Mutating a minibinder against a bacterial protein tyrosine phosphatase

The surface that the binder covered was a patchwork of loops and a short helical stretch, lined with histidines, tyrosines, serines and arginines. It belonged to a protein tyrosine phosphatase from a Rhodospirillaceae bacterium, and the 63-residue minibinder lay across it with two helices and the loop between them.

Target sequence: MTVGVLFVCTGNICRSPTAESVFRSLVHDAGLKKEISIESAGIHSYHVGEPPDTRAIQTALSRGYKMVGLSSRRVFERDFHLFDLIIAMDKSHLRHLKAMAPGDTYERVKLFLSFATGMQTSEVPDPYYNNSESFEEVLNLIEKGSIALLKEIQSEYL

Starting binder: MTKEELKKEAQEYLEYVRKIAKEGEFLPSDRKMGRYILEYEKKHELVSEEDFKEAKELLKLDF

Predicted complex (target, then binder):
Amino acid sequence: MTVGVLFVCTGNICRSPTAESVFRSLVHDAGLKKEISIESAGIHSYHVGEPPDTRAIQTALSRGYKMVGLSSRRVFERDFHLFDLIIAMDKSHLRHLKAMAPGDTYERVKLFLSFATGMQTSEVPDPYYNNSESFEEVLNLIEKGSIALLKEIQSEYL
Amino acid sequence: MTKEELKKEAQEYLEYVRKIAKEGEFLPSDRKMGRYILEYEKKHELVSEEDFKEAKELLKLDF
Repeated sequence: MTVGVLFVCTGNICRSPTAESVFRSLVHDAGLKKEISIESAGIHSYHVGEPPDTRAIQTALSRGYKMVGLSSRRVFERDFHLFDLIIAMDKSHLRHLKAMAPGDTYERVKLFLSFATGMQTSEVPDPYYNNSESFEEVLNLIEKGSIALLKEIQSEYL
Repeated sequence: MTKEELKKEAQEYLEYVRKIAKEGEFLPSDRKMGRYILEYEKKHELVSEEDFKEAKELLKLDF
């Protein structure tokens, strides 16, 4: 009965745990925490068990989003069956996830910013190698994508 | 994860890169993902020098 949402980036330490935190906040504020379940994961396991990047944590926290207790995990095949929506942060993630997806579950894989209209970009850029301004930019995009995604779920899945 | 499991994952990524290089062309985001992955793999000695250089060439990365 719950709608499952999985946010996915490369290592699950910057973009996808930020998206998880932001989206969880929106879902809870909308009174939908029993209707929507949220996780995040990485395409690769290189950071499994690690907390999110401290820069992502600090940037999110400055706007009231909590990321404490999150720990990186890898995407597994079972996720394509357990989650109704598997959200790719960029086109590289989209391609990789669709290649992993068994059977017709590839249709559950969506590009995050495709839900938002009027965006100047279709991808959430990787802030890992960049400065604090990049983390703010990423968070701005994630907020816009999260608002649009919640509207889509309320319209089409609930 | 054990280092053996990480090396297996690194090999799987190389096979993925080889496949995309044969079947199409890499997007800018593919190259950014590749840089992130290959830097980690090099730092943690998960791939041979030969495989590392191959992956860099296929992705057209300069680092």

All structures and outcomes here were computed rather than measured, with each effect resting on a prediction of how the two chains meet. Every trial mutated the best design so far, called the reference, and was compared with it.

Trial 1 changed E to D at position 41, in the binder's second helix. Versus the reference, this variant was predicted to be the weaker binder. E41 had hydrogen bonded to the target's Y46 and rested against it. Aspartate keeps the charge but is one carbon shorter, so reach may have mattered, though the variant could not be placed reliably enough to tell.

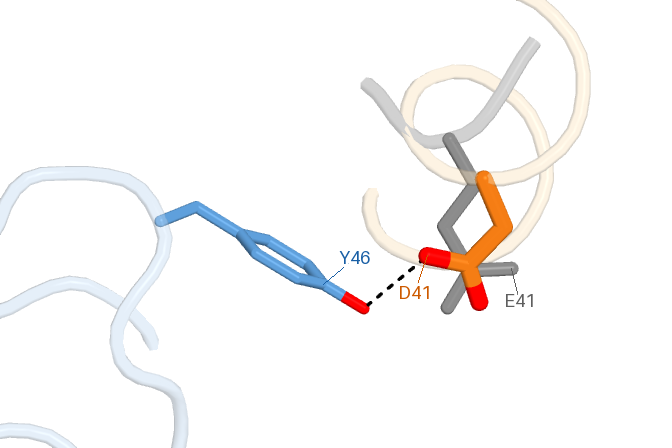
E to D at position 41 beside the target's Y46, with the old side chain in gray, the new one in orange and the target in blue. In every panel, a dashed line is a polar contact in that particular model; the description keeps to bonds found in a majority of the models.

Trial 2 combined E to L at position 9, E to L at position 12 and E to I at position 39. The variant performed far worse than the reference in the prediction, and its placement was uncertain. On the first helix, E9 and E12 had formed salt bridges with the target's R74, and E9 had also hydrogen bonded to its H44 and S45. On the second, E39 had bonded to the target's Y129. Hydrocarbon side chains can do none of this, but the loss could not be pinned on one mutation.

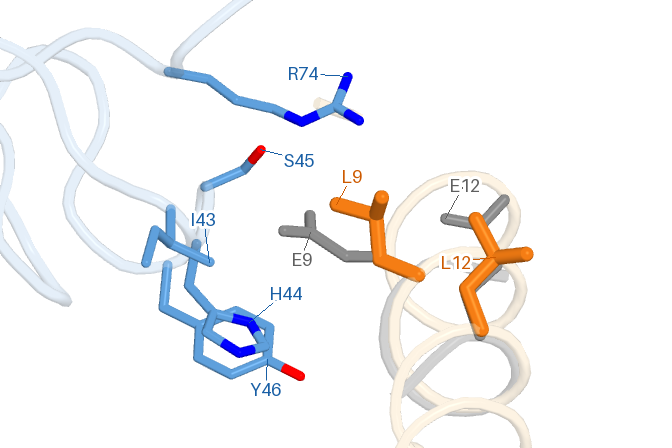
E to L at positions 9 and 12, with the target's H44, S45, Y46 and R74.

Trial 3 changed D to E at position 30, in the second helix, and the predicted hold on the target became far tighter. Both residues lay against the target's S92 and formed a salt bridge with its R95. The differences were elsewhere: the binder's Y13 and Y16 gained contacts with the target's H96, and Y16 with A99, while I37, E39 and Y40 of the binder each lost one. Perhaps the longer side chain let the binder settle differently while keeping its bridge. This design became the reference.

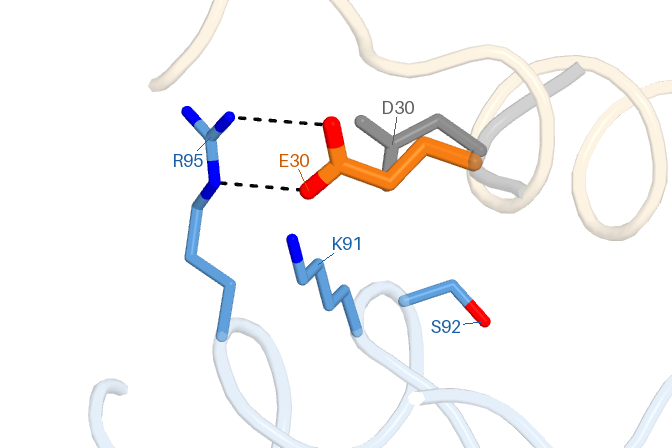
D to E at position 30, with the target's K91, S92 and R95.

Trial 4, L to F at position 6 in the first helix, yielded a binder predicted to be about equivalent to the reference. Leucine had only grazed the target's S45 and Y46, whereas the larger ring packed against both. The added contact brought no clear benefit, and L6 stayed.

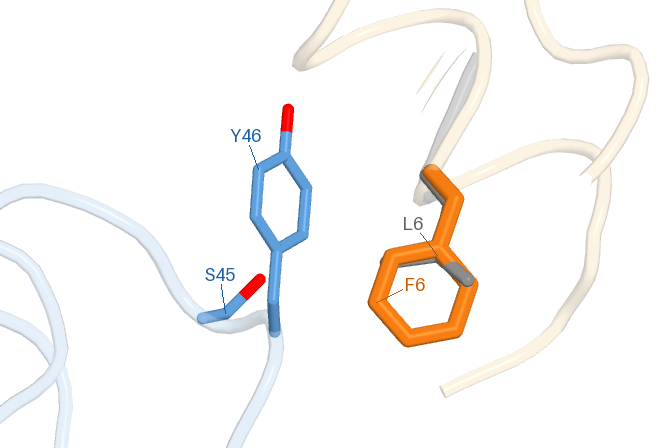
L to F at position 6, with the target's S45 and Y46.

Trial 5 brought together E to R at position 9, Y to G at position 36 and L to D at position 46. The reference was expected to remain the far better binder, and no dependable complex emerged. Arginine replaced the acid paired with the target's R74, while glycine removed a ring that had touched its T10, Y128 and Y129 and bonded to H47. The binder's L46, in a loop, had made no lasting contact. Charge repulsion was a plausible cause, but was not isolated.

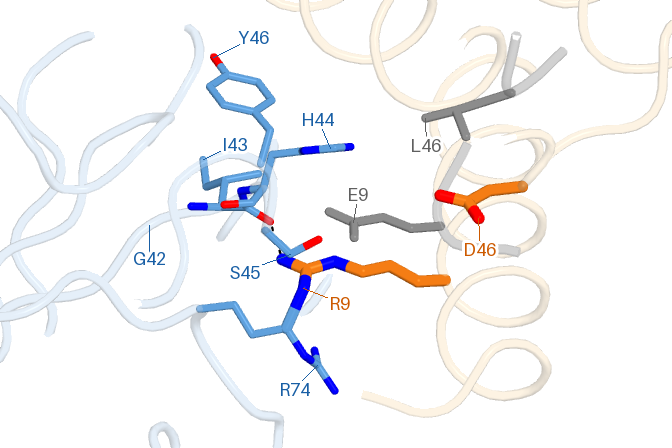
E to R at position 9 and L to D at position 46, with target residues including H44, S45, Y46 and R74.

Trial 6 modified the second helix through Y to E at position 36, and predicted affinity rose. Glutamate kept only the contact with the target's Y129 and sat near the like charge of its D126. The binder's E25 gained a backbone hydrogen bond to the target's R95, while E39 lost its bond to Y129. These contacts did not readily explain the gain, but the design became the reference.

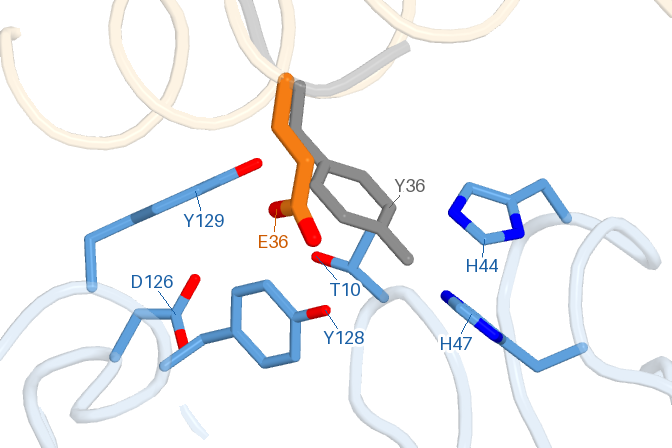
Y to E at position 36, with the target's T10, H47, D126, Y128 and Y129.

Trial 7 combined Y to F at position 16, E to D at position 30 and L to I at position 61. This variant was probably a far weaker binder than the reference. Lacking a hydroxyl, F16 lost the hydrogen bond to the backbone of the target's H96, and it lay against R95 and H96 instead of H96 and A99. D30 kept the bridge to R95 but undid an earlier gain, and position 61 stayed clear of the target. Either of the first two mutations could have been costly.

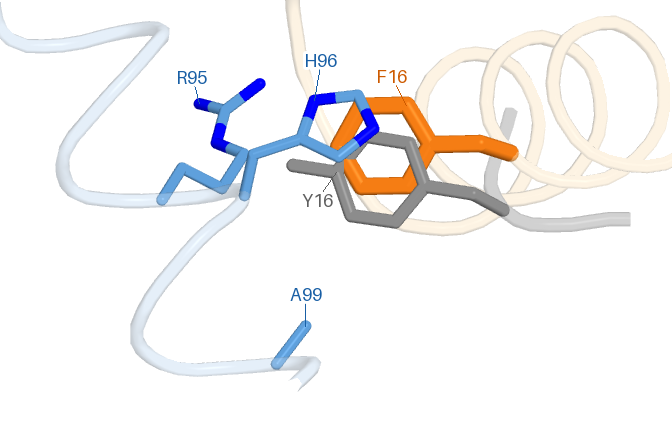
Y to F at position 16, with the target's R95, H96 and A99.

Trial 8 changed E to P at position 25, in the loop between the helices. Against the target, the modelled variant performed worse than the reference. The backbone hydrogen bond to the target's R95 gave way to a faint touch. Proline restricts the backbone, which may have pulled the loop out of position.

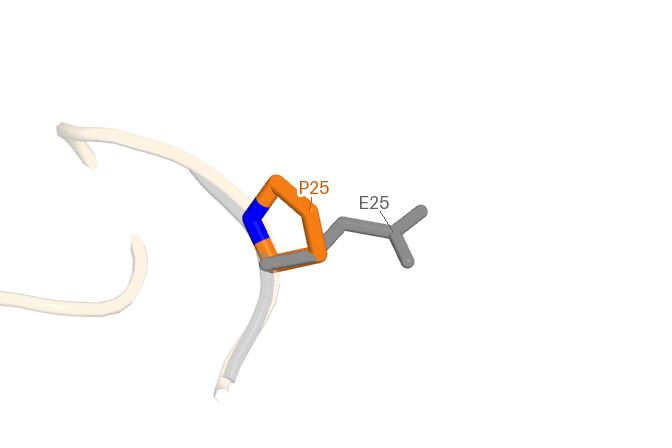
E to P at position 25, with no target residue near enough to be drawn.

Trial 9 changed Y to V at position 40, in the second helix, and the computed hold became far looser. Valine still touched the target's Y46, but the binder's E25 lost its bond to R95. A small, branched side chain probably covered Y46 less well than a ring, and valine also suits helices poorly.

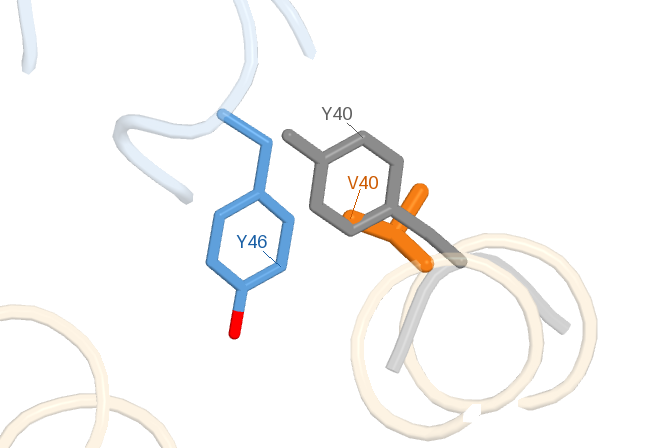
Y to V at position 40, with the target's Y46.

Trial 10, M to F at position 33 in the second helix, yielded a far looser binder in the prediction. Methionine had lain against the target's T10 and S92, and phenylalanine added I43, H93 and H96. More contacts did not mean a better fit, perhaps because the rigid ring crowded a space that a flexible chain could follow.

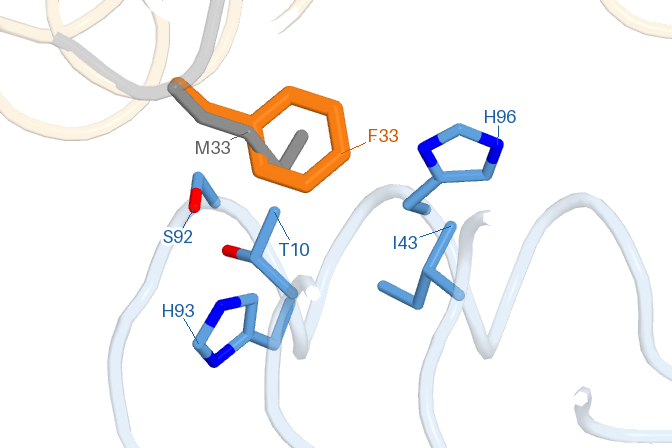
M to F at position 33, with the target's T10, I43, S92, H93 and H96.

Trial 11 changed M to N at position 33, and the reference was expected to remain the far better binder. Asparagine hydrogen bonded to the target's S92 but gave up the packing on T10 and S92. One polar bond apparently could not replace a long, nonpolar side chain.

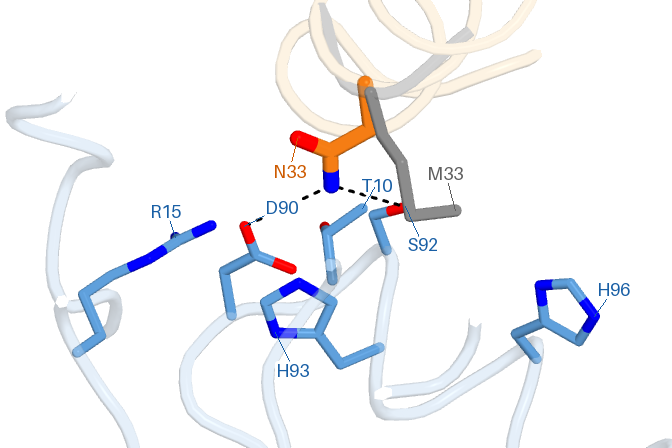
M to N at position 33, with target residues including T10, D90 and S92.

Trial 12 modified the binder through E to K at position 9, and predicted affinity fell sharply, leaving no trustworthy placement. E9 had bonded to both the side chain and backbone of the target's S45 and paired with its R74. Lysine cannot accept those bonds and would likely repel the arginine.

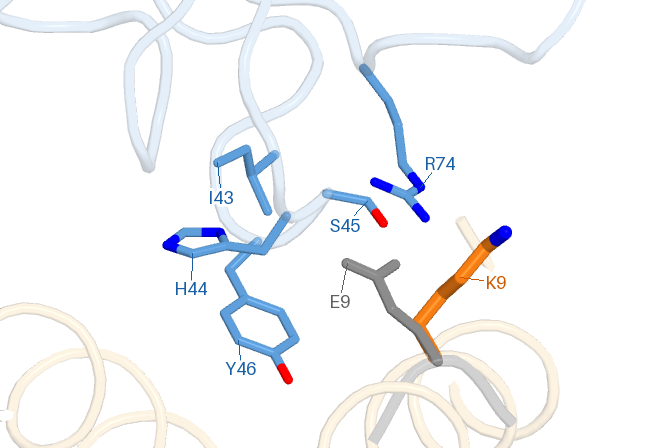
E to K at position 9, with the target's H44, S45, Y46 and R74.

Trial 13 changed E to D at position 9, and the variant was predicted to be weaker than the reference. Aspartate kept the bridge to the target's R74 and one bond to S45, but lost the bond to the S45 backbone and the packing on H44 and S45. The loss was smaller than with lysine, suggesting that charge mattered most and length mattered too.

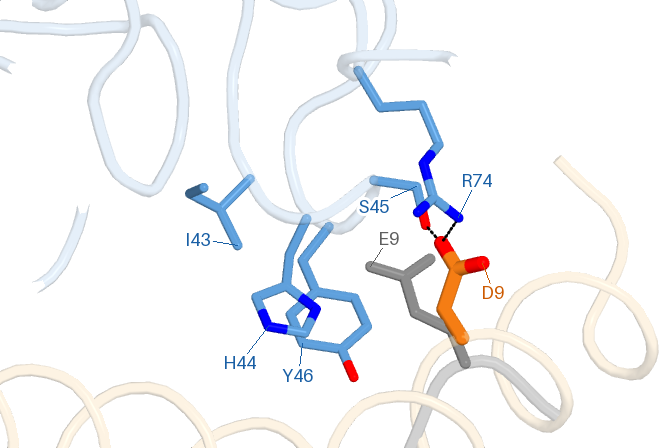
E to D at position 9, with the target's H44, S45 and R74.

Trial 14 combined L to I at position 27, K to R at position 32 and E to Q at position 41. The variant performed better than the reference in the prediction. In the loop, I27 rested on the target's K91 as leucine had, and position 32 still had no regular partner. Q41 lost the hydrogen bond to the target's Y46 and only brushed it, so that bond was evidently dispensable. The contacts did not explain the gain or single out a mutation, and all three entered the new reference.

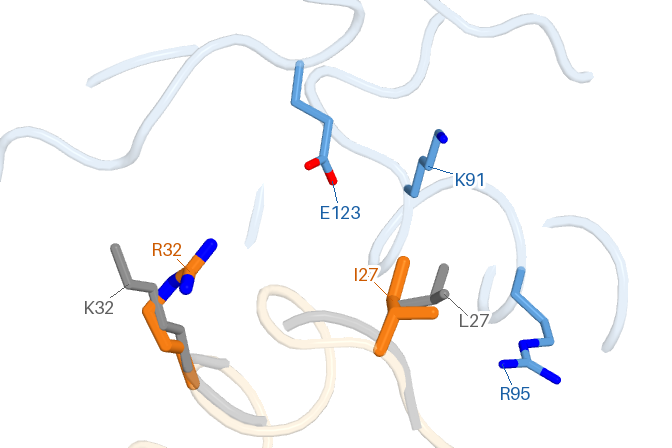
L to I at position 27 and K to R at position 32, with the target's K91, R95 and E123.

Trial 15 changed E to R at position 25, and the predicted hold became far looser. The backbone bond to the target's R95 survived, but two positive charges now sat close together, and the binder's E30 lost its salt bridge to R95. Repulsion probably disturbed that pairing.

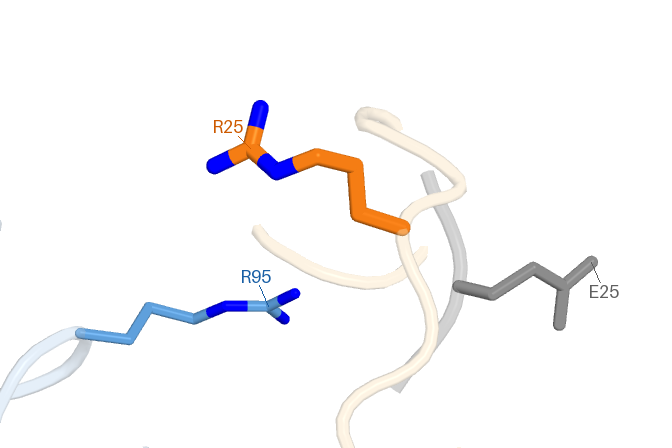
E to R at position 25, with the target's R95.

Trial 16, M to Y at position 33, yielded a binder computed to be far looser than the reference. Tyrosine hydrogen bonded to the target's R15 and D90 but gave up methionine's contacts with T10 and I43, and the binder's S29 lost its bond to the target's E123. As with phenylalanine, a ring seemed the wrong shape for this space.

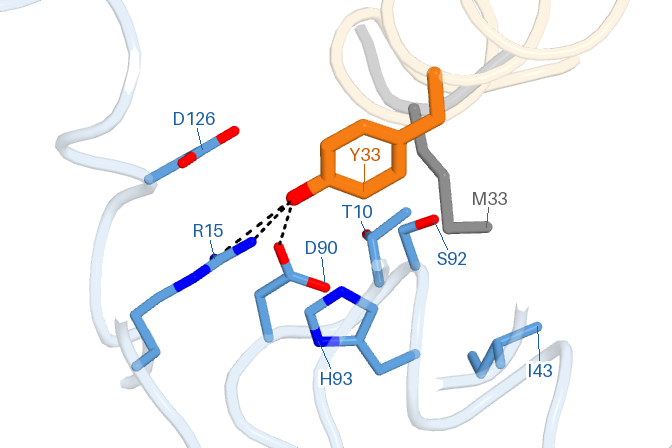
M to Y at position 33, with target residues including T10, R15, I43, D90 and S92.

Trial 17 changed Y to R at position 16, in the first helix, and the reference was expected to stay far ahead. Arginine bonded to the target's H96 and touched A99 and M100, but lost tyrosine's packing on H96 and the bond to its backbone. That backbone bond, also missing with F16, may have mattered, as may the positive charge brought near the target's R95.

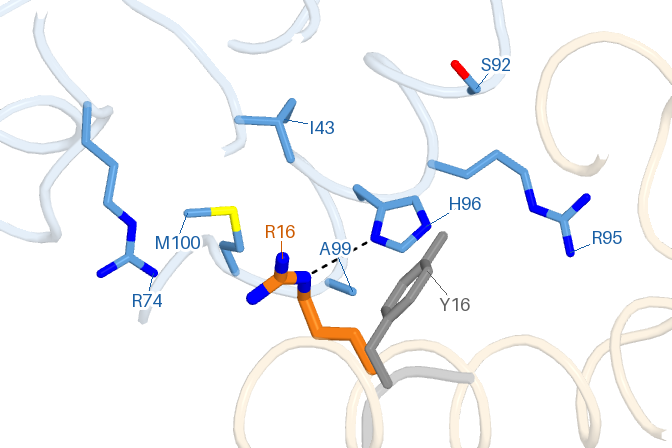
Y to R at position 16, with target residues including R95, H96, A99 and M100.

Trial 18 modified the binder through M to L at position 1, M to I at position 33 and Q to F at position 41. Predicted affinity fell steeply, and the binder's position could not be modelled with confidence. M1 had touched the target's S45, M33 its T10, I43 and S92, and Q41 the edge of Y46. Earlier results made position 33 a suspect, but the three effects were not separated.

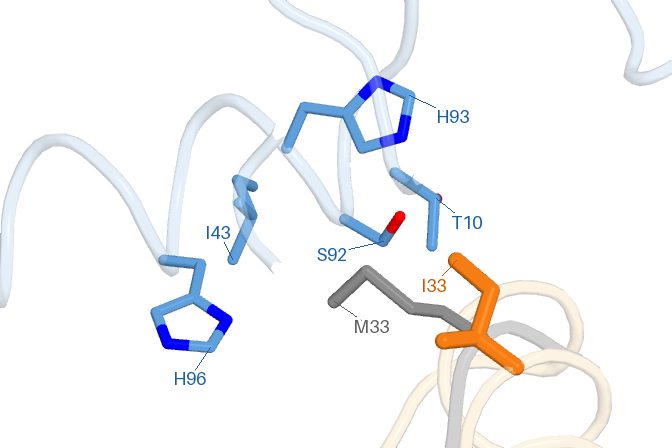
M to I at position 33, with the target's T10, I43, S92, H93 and H96.

The best design overall came from trial 14 and carried I27, E30, R32, E36 and Q41. Its modelled interface was confident, and it was predicted to bind far better than the starting design.

Final binder: MTKEELKKEAQEYLEYVRKIAKEGEFIPSERRMGREILEYQKKHELVSEEDFKEAKELLKLDF

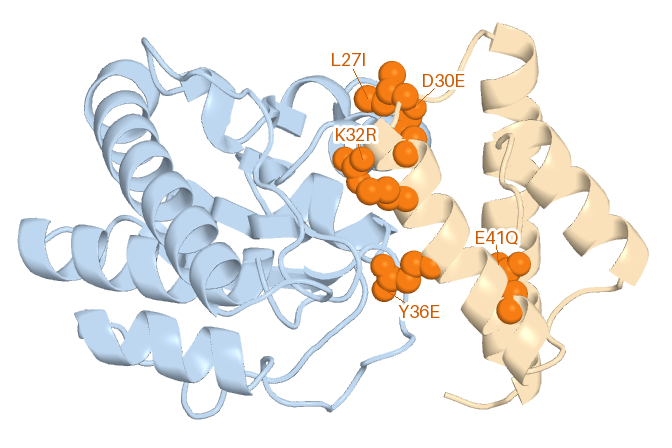
The whole final complex, with the target in pale blue, the binder in pale orange and the side chains that differ from the start as orange spheres.

Against this target, the predictions favored glutamates facing two arginines: the binder's E9 for the target's R74 and S45, and its E30 for R95. Aspartate did less well at both positions. Between them, the preference was for a flexible, nonpolar methionine at position 33 against the target's T10, I43 and S92, flanked by tyrosines at position 16 for its H96 and A99 and at position 40 for its Y46. Glutamate was also favored over tyrosine at position 36, for unclear reasons. The predictions argued against positive charge at binder positions 9, 16 and 25, proline at 25, valine at 40, and rings or a short polar side chain at 33, even when those offered new contacts.